User: The target is human Protein Hikeshi (HIKESHI).

Target sequence: MFGCLVAGRLVQTAAQQVAEDKFVFDLPDYESINHVVVFMLGTIPFPEGMGGSVYFSYPDSNGMPVWQLLGFVTNGKPSAIFKISGLKSGEGSQHPFGAMNIVRTPSVAQIGISVELLDSMAQQTPVGNAAVSSVDSFTQFTQKMLDNFYNFASSFAVSQAQMTPSPSEMFIPANVVLKWYENFQRRLAQNPLFW

Starting minibinder sequence: SVEYLAEQIRRGLEWVQRIYEEAKKKLEQGDVEKALRALQLAYKYAKIALERAQELGLTELIEEAQELIQQIEELMEKIRESQ

Backbone model:
Amino acid sequence: MFGCLVAGRLVQTAAQQVAEDKFVFDLPDYESINHVVVFMLGTIPFPEGMGGSVYFSYPDSNGMPVWQLLGFVTNGKPSAIFKISGLKSGEGSQHPFGAMNIVRTPSVAQIGISVELLDSMAQQTPVGNAAVSSVDSFTQFTQKMLDNFYNFASSFAVSQAQMTPSPSEMFIPANVVLKWYENFQRRLAQNPLFW
Amino acid sequence: SVEYLAEQIRRGLEWVQRIYEEAKKKLEQGDVEKALRALQLAYKYAKIALERAQELGLTELIEEAQELIQQIEELMEKIRESQ
Repeated sequence: MFGCLVAGRLVQTAAQQVAEDKFVFDLPDYESINHVVVFMLGTIPFPEGMGGSVYFSYPDSNGMPVWQLLGFVTNGKPSAIFKISGLKSGEGSQHPFGAMNIVRTPSVAQIGISVELLDSMAQQTPVGNAAVSSVDSFTQFTQKMLDNFYNFASSFAVSQAQMTPSPSEMFIPANVVLKWYENFQRRLAQNPLFW
Repeated sequence: SVEYLAEQIRRGLEWVQRIYEEAKKKLEQGDVEKALRALQLAYKYAKIALERAQELGLTELIEEAQELIQQIEELMEKIRESQ
């Protein structure tokens, strides 16, 4: 349903479901992260009239979570880049993740996604400067993301002779990955905001 | 690939199953309103997953989605009958 990407890291596509309408990604070593991309995988969209509120959570000096509203993803805007480098000491926002009083490792943050009614989301105000509006920043981040994805996916390429007999394993032909990479780069160059 | 899309649909049905189980727990605790909201959300996701599985001709996932939809409908009907 959702993906989470940090430049120079593996894409996360297995969000932890923490409630019926709430999903979380862990971000270890979050102090080194400047930007995060949250996106819809596309196979399962939001139900009609619904969308996702995106939160960033980091541990304060006592290890207690501080939650901040970054912005939104919707079926009409299925991806967003959020700048988190300036948020690591900010005030918390109202949030729907409850009192998760779990003391966390000081270097681990979270991205939270709450599935909500679009009307409810329209009444929420993100923290300032979380969304990236610069085309140059987005293009640079996206190029690093594409390079990382291509290198990762290419490491799983197998010849037909190397295919395992396990029917539960899925394989990605290397040419499919290359085609995806080239097509995405072309689309991004033509329209940096096609997302 | 079809296998990638099938895995995403399967994970969507796993999320629906978890919502259904949480709704049953909320009913046992007497929280009928939260249980109904959870079941309505599960129903919407299950119908979307069914539609995607049908578009791809994924027979096993179609059957799984239909079974979950039936379970959700039955539980919602039991709730209506008890109110």

All structures and binding effects here are computed predictions, not laboratory measurements.

The binder's Q8, in helix 1, rests against target T43. Is Q8->M favourable or unfavourable for binding?

Advisor: Unfavourable, by prediction, so the starting design remains the incumbent. The mutant has no reliably modelled position on the target, which leaves the cause unclear. Methionine does give up glutamine's polar tip, and that may matter beside a threonine.

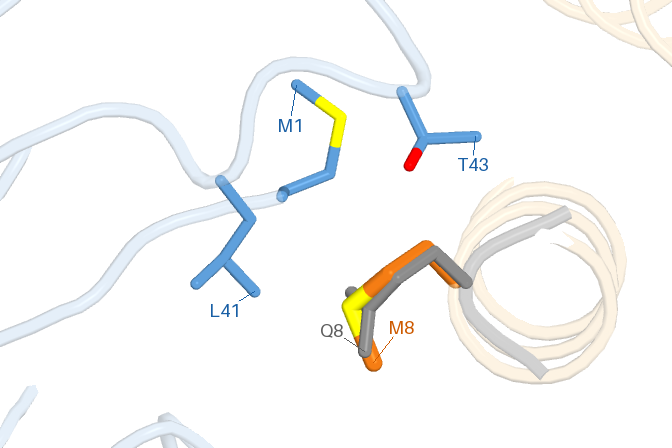
Q8->M is shown with target M1, L41 and T43, with the old side chain in gray, the new one in orange and the target's residues in blue. Here and below, any dashes link polar atoms that lie close in one sampled model; the text follows the consensus of the predictions, so the two can differ.

User: The binder's G12, a turn along helix 1, has no lasting target contact. True or false: G12->T would outperform the incumbent.

Advisor: False, it is predicted to underperform, so glycine stays. The complex is too uncertain to read contacts from, though a branched side chain may be hard to fit here.

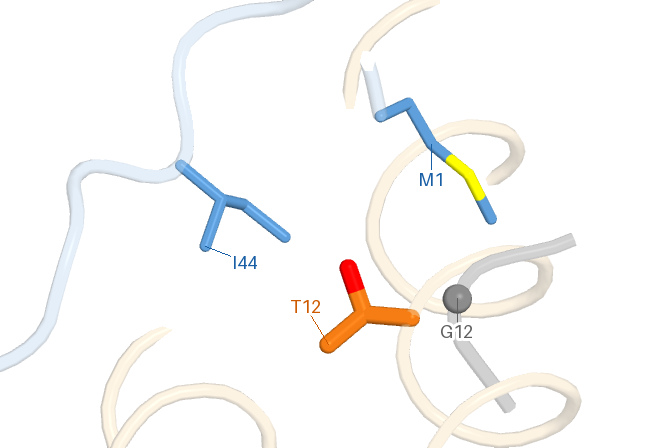
G12->T is shown with target M1 and I44.

User: Does G12->D, at that same glycine, sacrifice binding strength?

Advisor: Yes, predicted strength falls, and the swap is dropped. Again no dependable arrangement emerges. Aspartate might put a charge against a greasy surface, where shedding its water would be costly.

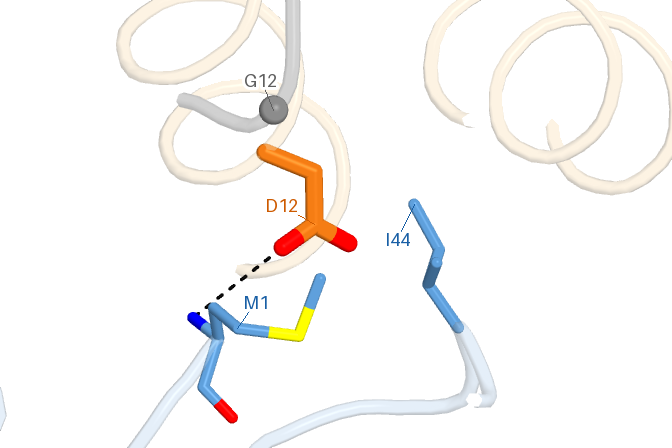
G12->D is shown with target M1 and I44.

User: Relative to the incumbent, is the G12->A mutant a tighter or a looser binder?

Advisor: Tighter, as modelled, and it becomes the incumbent. A12 now touches target I44. Its methyl group probably fills a small hydrophobic space unsuited to threonine or aspartate, and alanine also favours a helix more than glycine does.

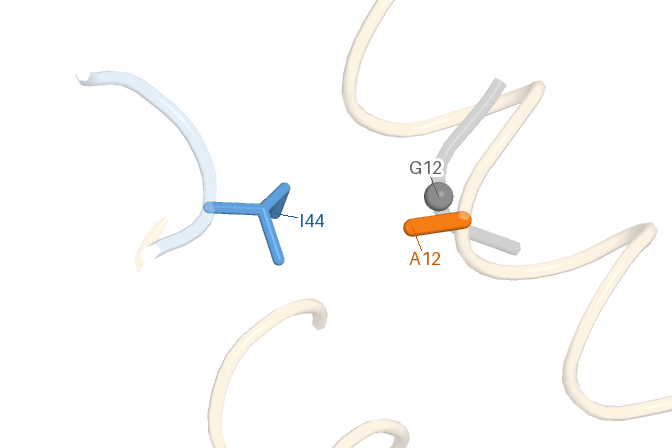
G12->A is shown with target I44.

User: With binder A12 against target I44, rank A12->N against the incumbent: which binds more strongly?

Advisor: The incumbent, by a wide predicted margin, so alanine stays. The mutant cannot be placed with confidence. Taken with threonine and aspartate, it suggests that this site tolerates little bulk or polarity.

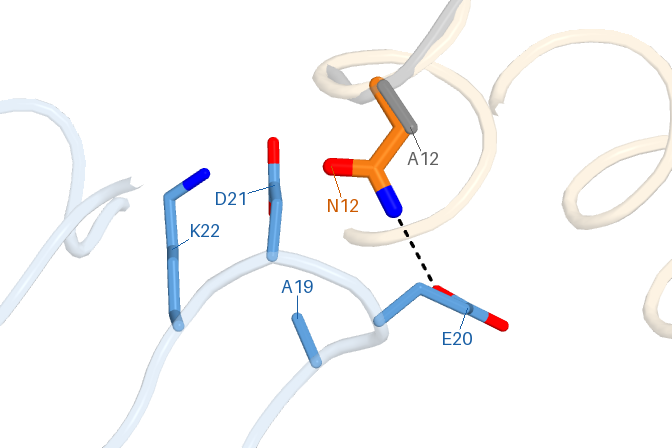
A12->N is shown with target A19, E20, D21 and K22, with the old binder overlaid on the new pose.

User: The binder's E22, further along helix 1, holds no steady contact with the target. Should E22->S bind worse than the incumbent?

Advisor: No, it is expected to bind better, and it is carried forward. S22 sits against target E20 and hydrogen-bonds to it. The likely benefit is that a negative charge near another carboxylate gives way to a small hydrogen-bond donor.

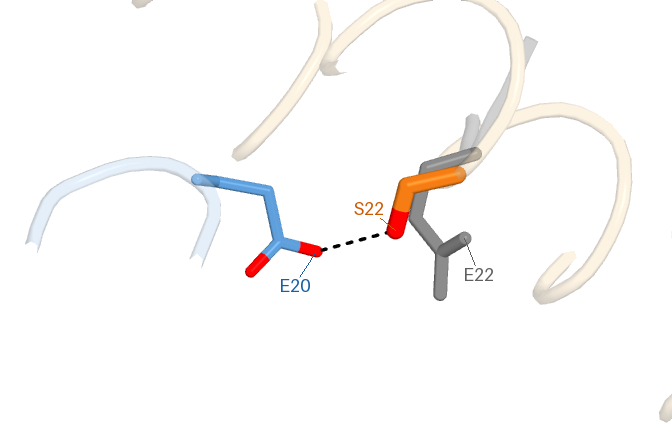
E22->S is shown with target E20.

User: In helix 2, binder K44 leans on target P47. State whether K44->Y is favourable or unfavourable.

Advisor: Strongly unfavourable in the prediction, so lysine is retained. There is no trustworthy complex to explain why. Aromatic rings often pair well with proline, but perhaps a rigid ring cannot fit where lysine's flexible chain does.

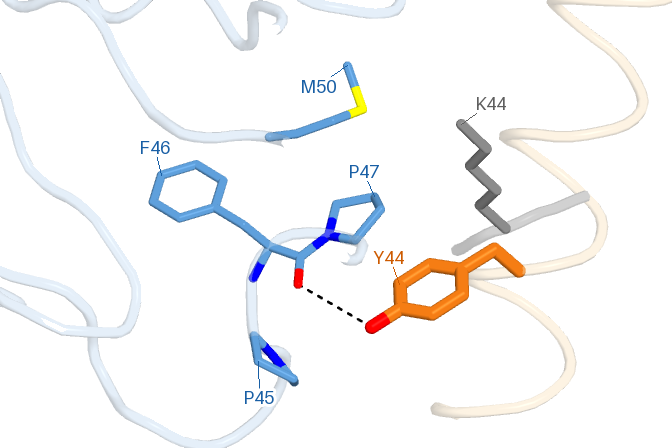
K44->Y is shown with target P45, F46, P47 and M50.

User: In helix 1, binder W15 touches target M1, Q17, E20 and F23, and hydrogen-bonds to the E20 backbone. True or false: W15->Y would outperform the incumbent.

Advisor: True, it is predicted to do so, and it takes over as incumbent. Y15 keeps the same partners and the backbone bond, while binder Q8 loses a hydrogen bond to the backbone of target M1. These contacts do not explain the gain, though the smaller ring may fit more comfortably.

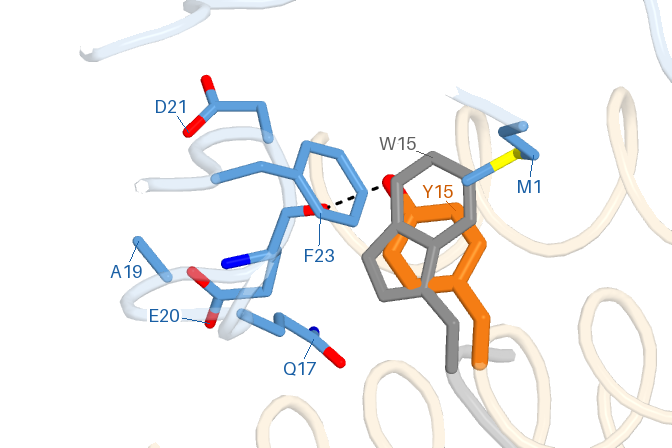
W15->Y is shown with target M1, Q17, E20 and F23.

User: Binder Q8 still lies against target T43. Does Q8->R sacrifice binding strength?

Advisor: Yes, the computed loss is large, and glutamine stays. R8 touches target L41 and T43 and hydrogen-bonds to the T13 backbone. Binder Y4 gains a bond to target Y150, but binder Y15 leaves target E20 for the A15 backbone, and binder R18 loses its bond to target Q17. The long, positive side chain may be pushing the interface into a poorer arrangement despite its new contacts.

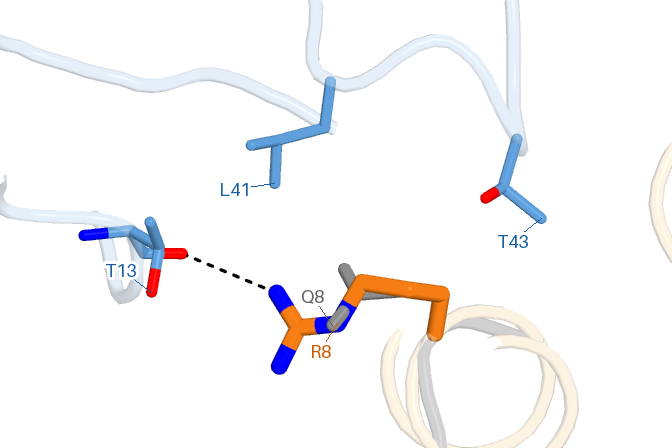
Q8->R is shown with target T13, L41 and T43, with the old binder overlaid on the new pose.

User: Binder Y4, near the start of helix 1, only grazes target L41 and T43. Is the Y4->N mutant tighter or looser than the incumbent?

Advisor: Neither; predicted affinity is about the same, and the incumbent stands. N4 just brushes target D147, the backbone of binder S1 hydrogen-bonds to that aspartate, and binder Q8 gains hydrogen bonding to target T43. Position 4 seems peripheral, since neither side chain engages much.

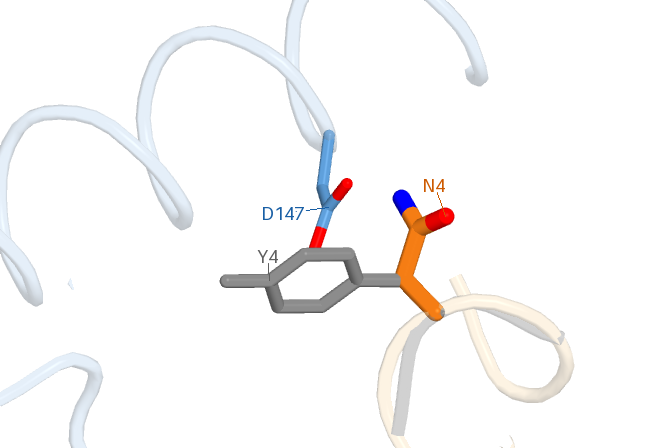
Y4->N is shown with target D147, with the old binder overlaid on the new pose.

User: Back at binder Q8, beside target T43, rank Q8->D against the incumbent.

Advisor: The mutant appears stronger in the prediction and becomes the incumbent. D8 contacts target L41 and T43 and hydrogen-bonds to T43 and the M1 backbone. Binder I9, R11 and A12 gain contact with target T43, A14 and M1, respectively, although binder Y15 lets go of target E20 and binder R18 loses its bond to target Q17. A short hydrogen-bond acceptor probably lets this stretch of helix settle closer than glutamine, methionine or arginine allows.

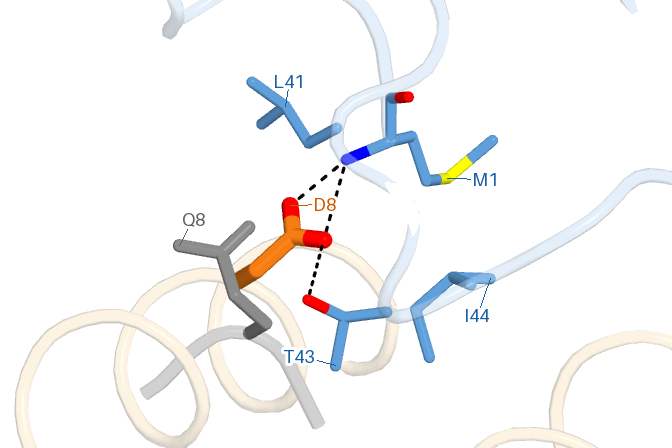
Q8->D is shown with target M1, L41, T43 and I44.

User: In helix 1, binder R11 touches target A14 and hydrogen-bonds to the T13 backbone. Binder Y15 now lies against target M1, Q17 and F23, bonding to the A15 backbone and, through its own backbone, to Q17. Should R11->Y/Y15->L bind worse than the incumbent?

Advisor: Yes, it is modelled as worse, and neither swap is kept. Y11 meets target M1, A14 and A15 and bonds to the backbone of A15 instead of T13. L15 keeps tyrosine's packing partners but none of its hydrogen bonds. Binder L41 gains target E20, while binder D8 and A12 lose their packing with target L41 and M1, respectively. The lost bonds may be responsible, but this pair alone cannot show which swap is at fault.

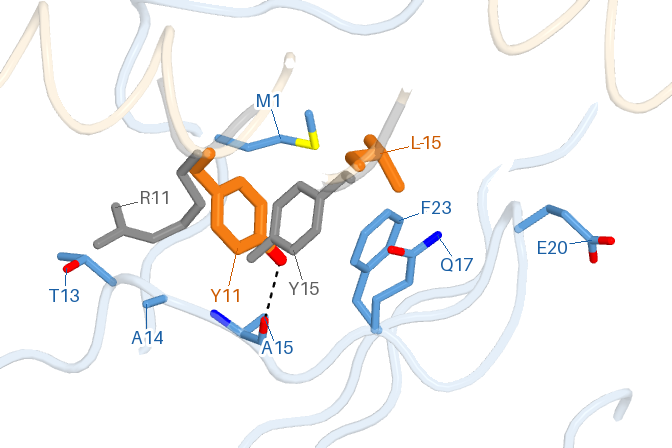
R11->Y/Y15->L is shown with target M1, T13, A14, A15, Q17 and F23.

User: Binder K26, in helix 1, forms a salt bridge with target E20, and binder Y45, in helix 2, touches target M1, I44 and P47. Is K26->R/Y45->W favourable or unfavourable?

Advisor: Slightly favourable, as computed, so both swaps join the incumbent. R26 preserves the salt bridge. W45 keeps target M1 and P47, exchanges I44 for F2, F23 and V115, and hydrogen-bonds to the P45 backbone. Target P47 also gains binder L41 and loses binder I48. The larger ring's hydrophobic reach is a plausible reason, though the two swaps' effects are not separated.

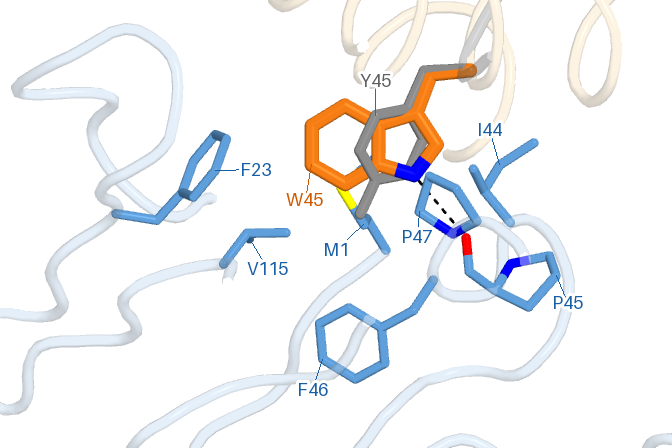
Y45->W is shown with target M1, F23, P45, P47 and V115, with the old binder overlaid on the new pose.

User: Binder R26 now pairs with target E20. True or false: R26->G would outperform the incumbent.

Advisor: False, the two are predicted to roughly tie, and arginine stays. G26 has no stable target contact, and binder R18, S22 and L41 lose packing with target Q17, E20 and P47, respectively. The salt bridge apparently adds little, perhaps because water competes for both charges.

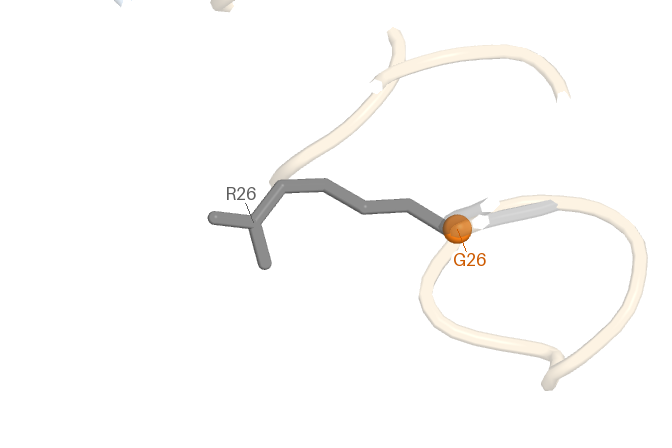
R26->G is shown with the old binder overlaid on the new pose, with no target residue near enough to draw.

User: Binder R11 still touches target A14 and bonds to the T13 backbone. Does R11->Q sacrifice binding strength?

Advisor: No, modelled strength is about preserved, and the incumbent is unchanged. Q11 loses target A14 but keeps the T13 bond, suggesting that a neutral donor serves as well as a charged one.

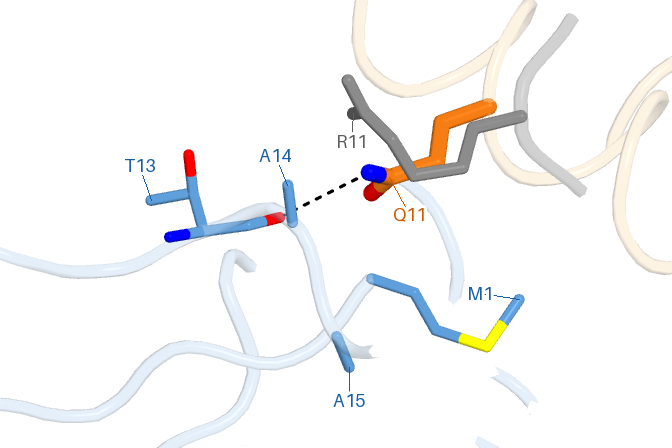
R11->Q is shown with target M1, T13, A14 and A15.

User: Binder Y15 still spans target M1, Q17 and F23, with hydrogen bonds to A15 and Q17. Is Y15->L alone tighter or looser than the incumbent?

Advisor: Looser, by prediction, so tyrosine stays. L15 reaches only target F23 and makes no hydrogen bonds to the target. Binder D8 shifts from target M1 and L41 toward G42 and the T43 backbone, binder L5 loses target T43, and binder R18 gains a bond to target Q17. Leucine probably lacks the broad face and polar group that tyrosine and tryptophan both offer. This may also account for the R11->Y/Y15->L result.

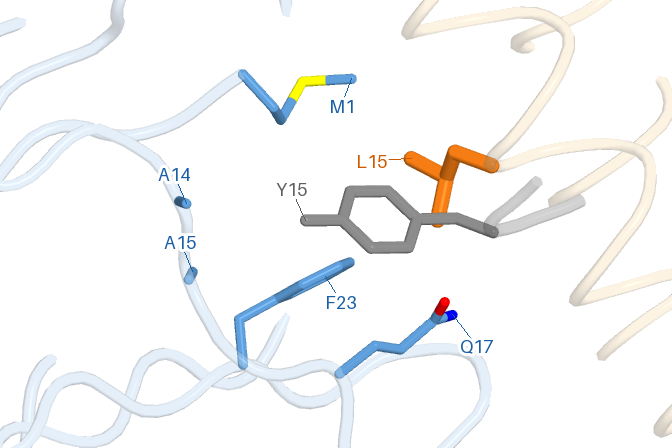
Y15->L is shown with target M1, A14, A15, Q17 and F23.

User: Which design is best overall, and what does this target want from a binder?

Advisor: The best carries Q8->D/G12->A/W15->Y/E22->S/K26->R/Y45->W. It is predicted to bind far better than the start, with a confidently modelled interface.

Final sequence: SVEYLAEDIRRALEYVQRIYESAKKRLEQGDVEKALRALQLAYKWAKIALERAQELGLTELIEEAQELIQQIEELMEKIRESQ

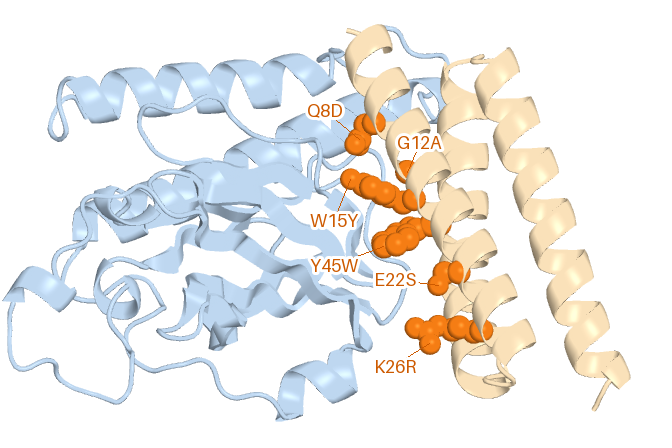
The whole final complex is shown with the target in pale blue, the binder in pale orange and the side chains that differ from the start as orange spheres.

Along the binder's helix 1, the predictions favour a short hydrogen-bond acceptor at position 8 for target M1 and T43, and alanine at 12 against target I44. They favour tyrosine at 15 across target M1, Q17 and F23, and a small neutral donor at 22 for target E20.

Helix 2 covers the target loop from T43 to P47, using binder K44, W45 and the unvaried L41, I48 and R52. Here the predictions favour keeping lysine at 44 and a large aromatic at 45, although tryptophan's slight edge is seen only alongside K26->R.

Binder positions 4, 11 and 26 look more forgiving, accepting asparagine, glutamine and glycine, respectively. The predictions argue against methionine or arginine at 8, larger polar side chains at 12, leucine in place of the ring at 15, an acid at 22 and tyrosine at 44.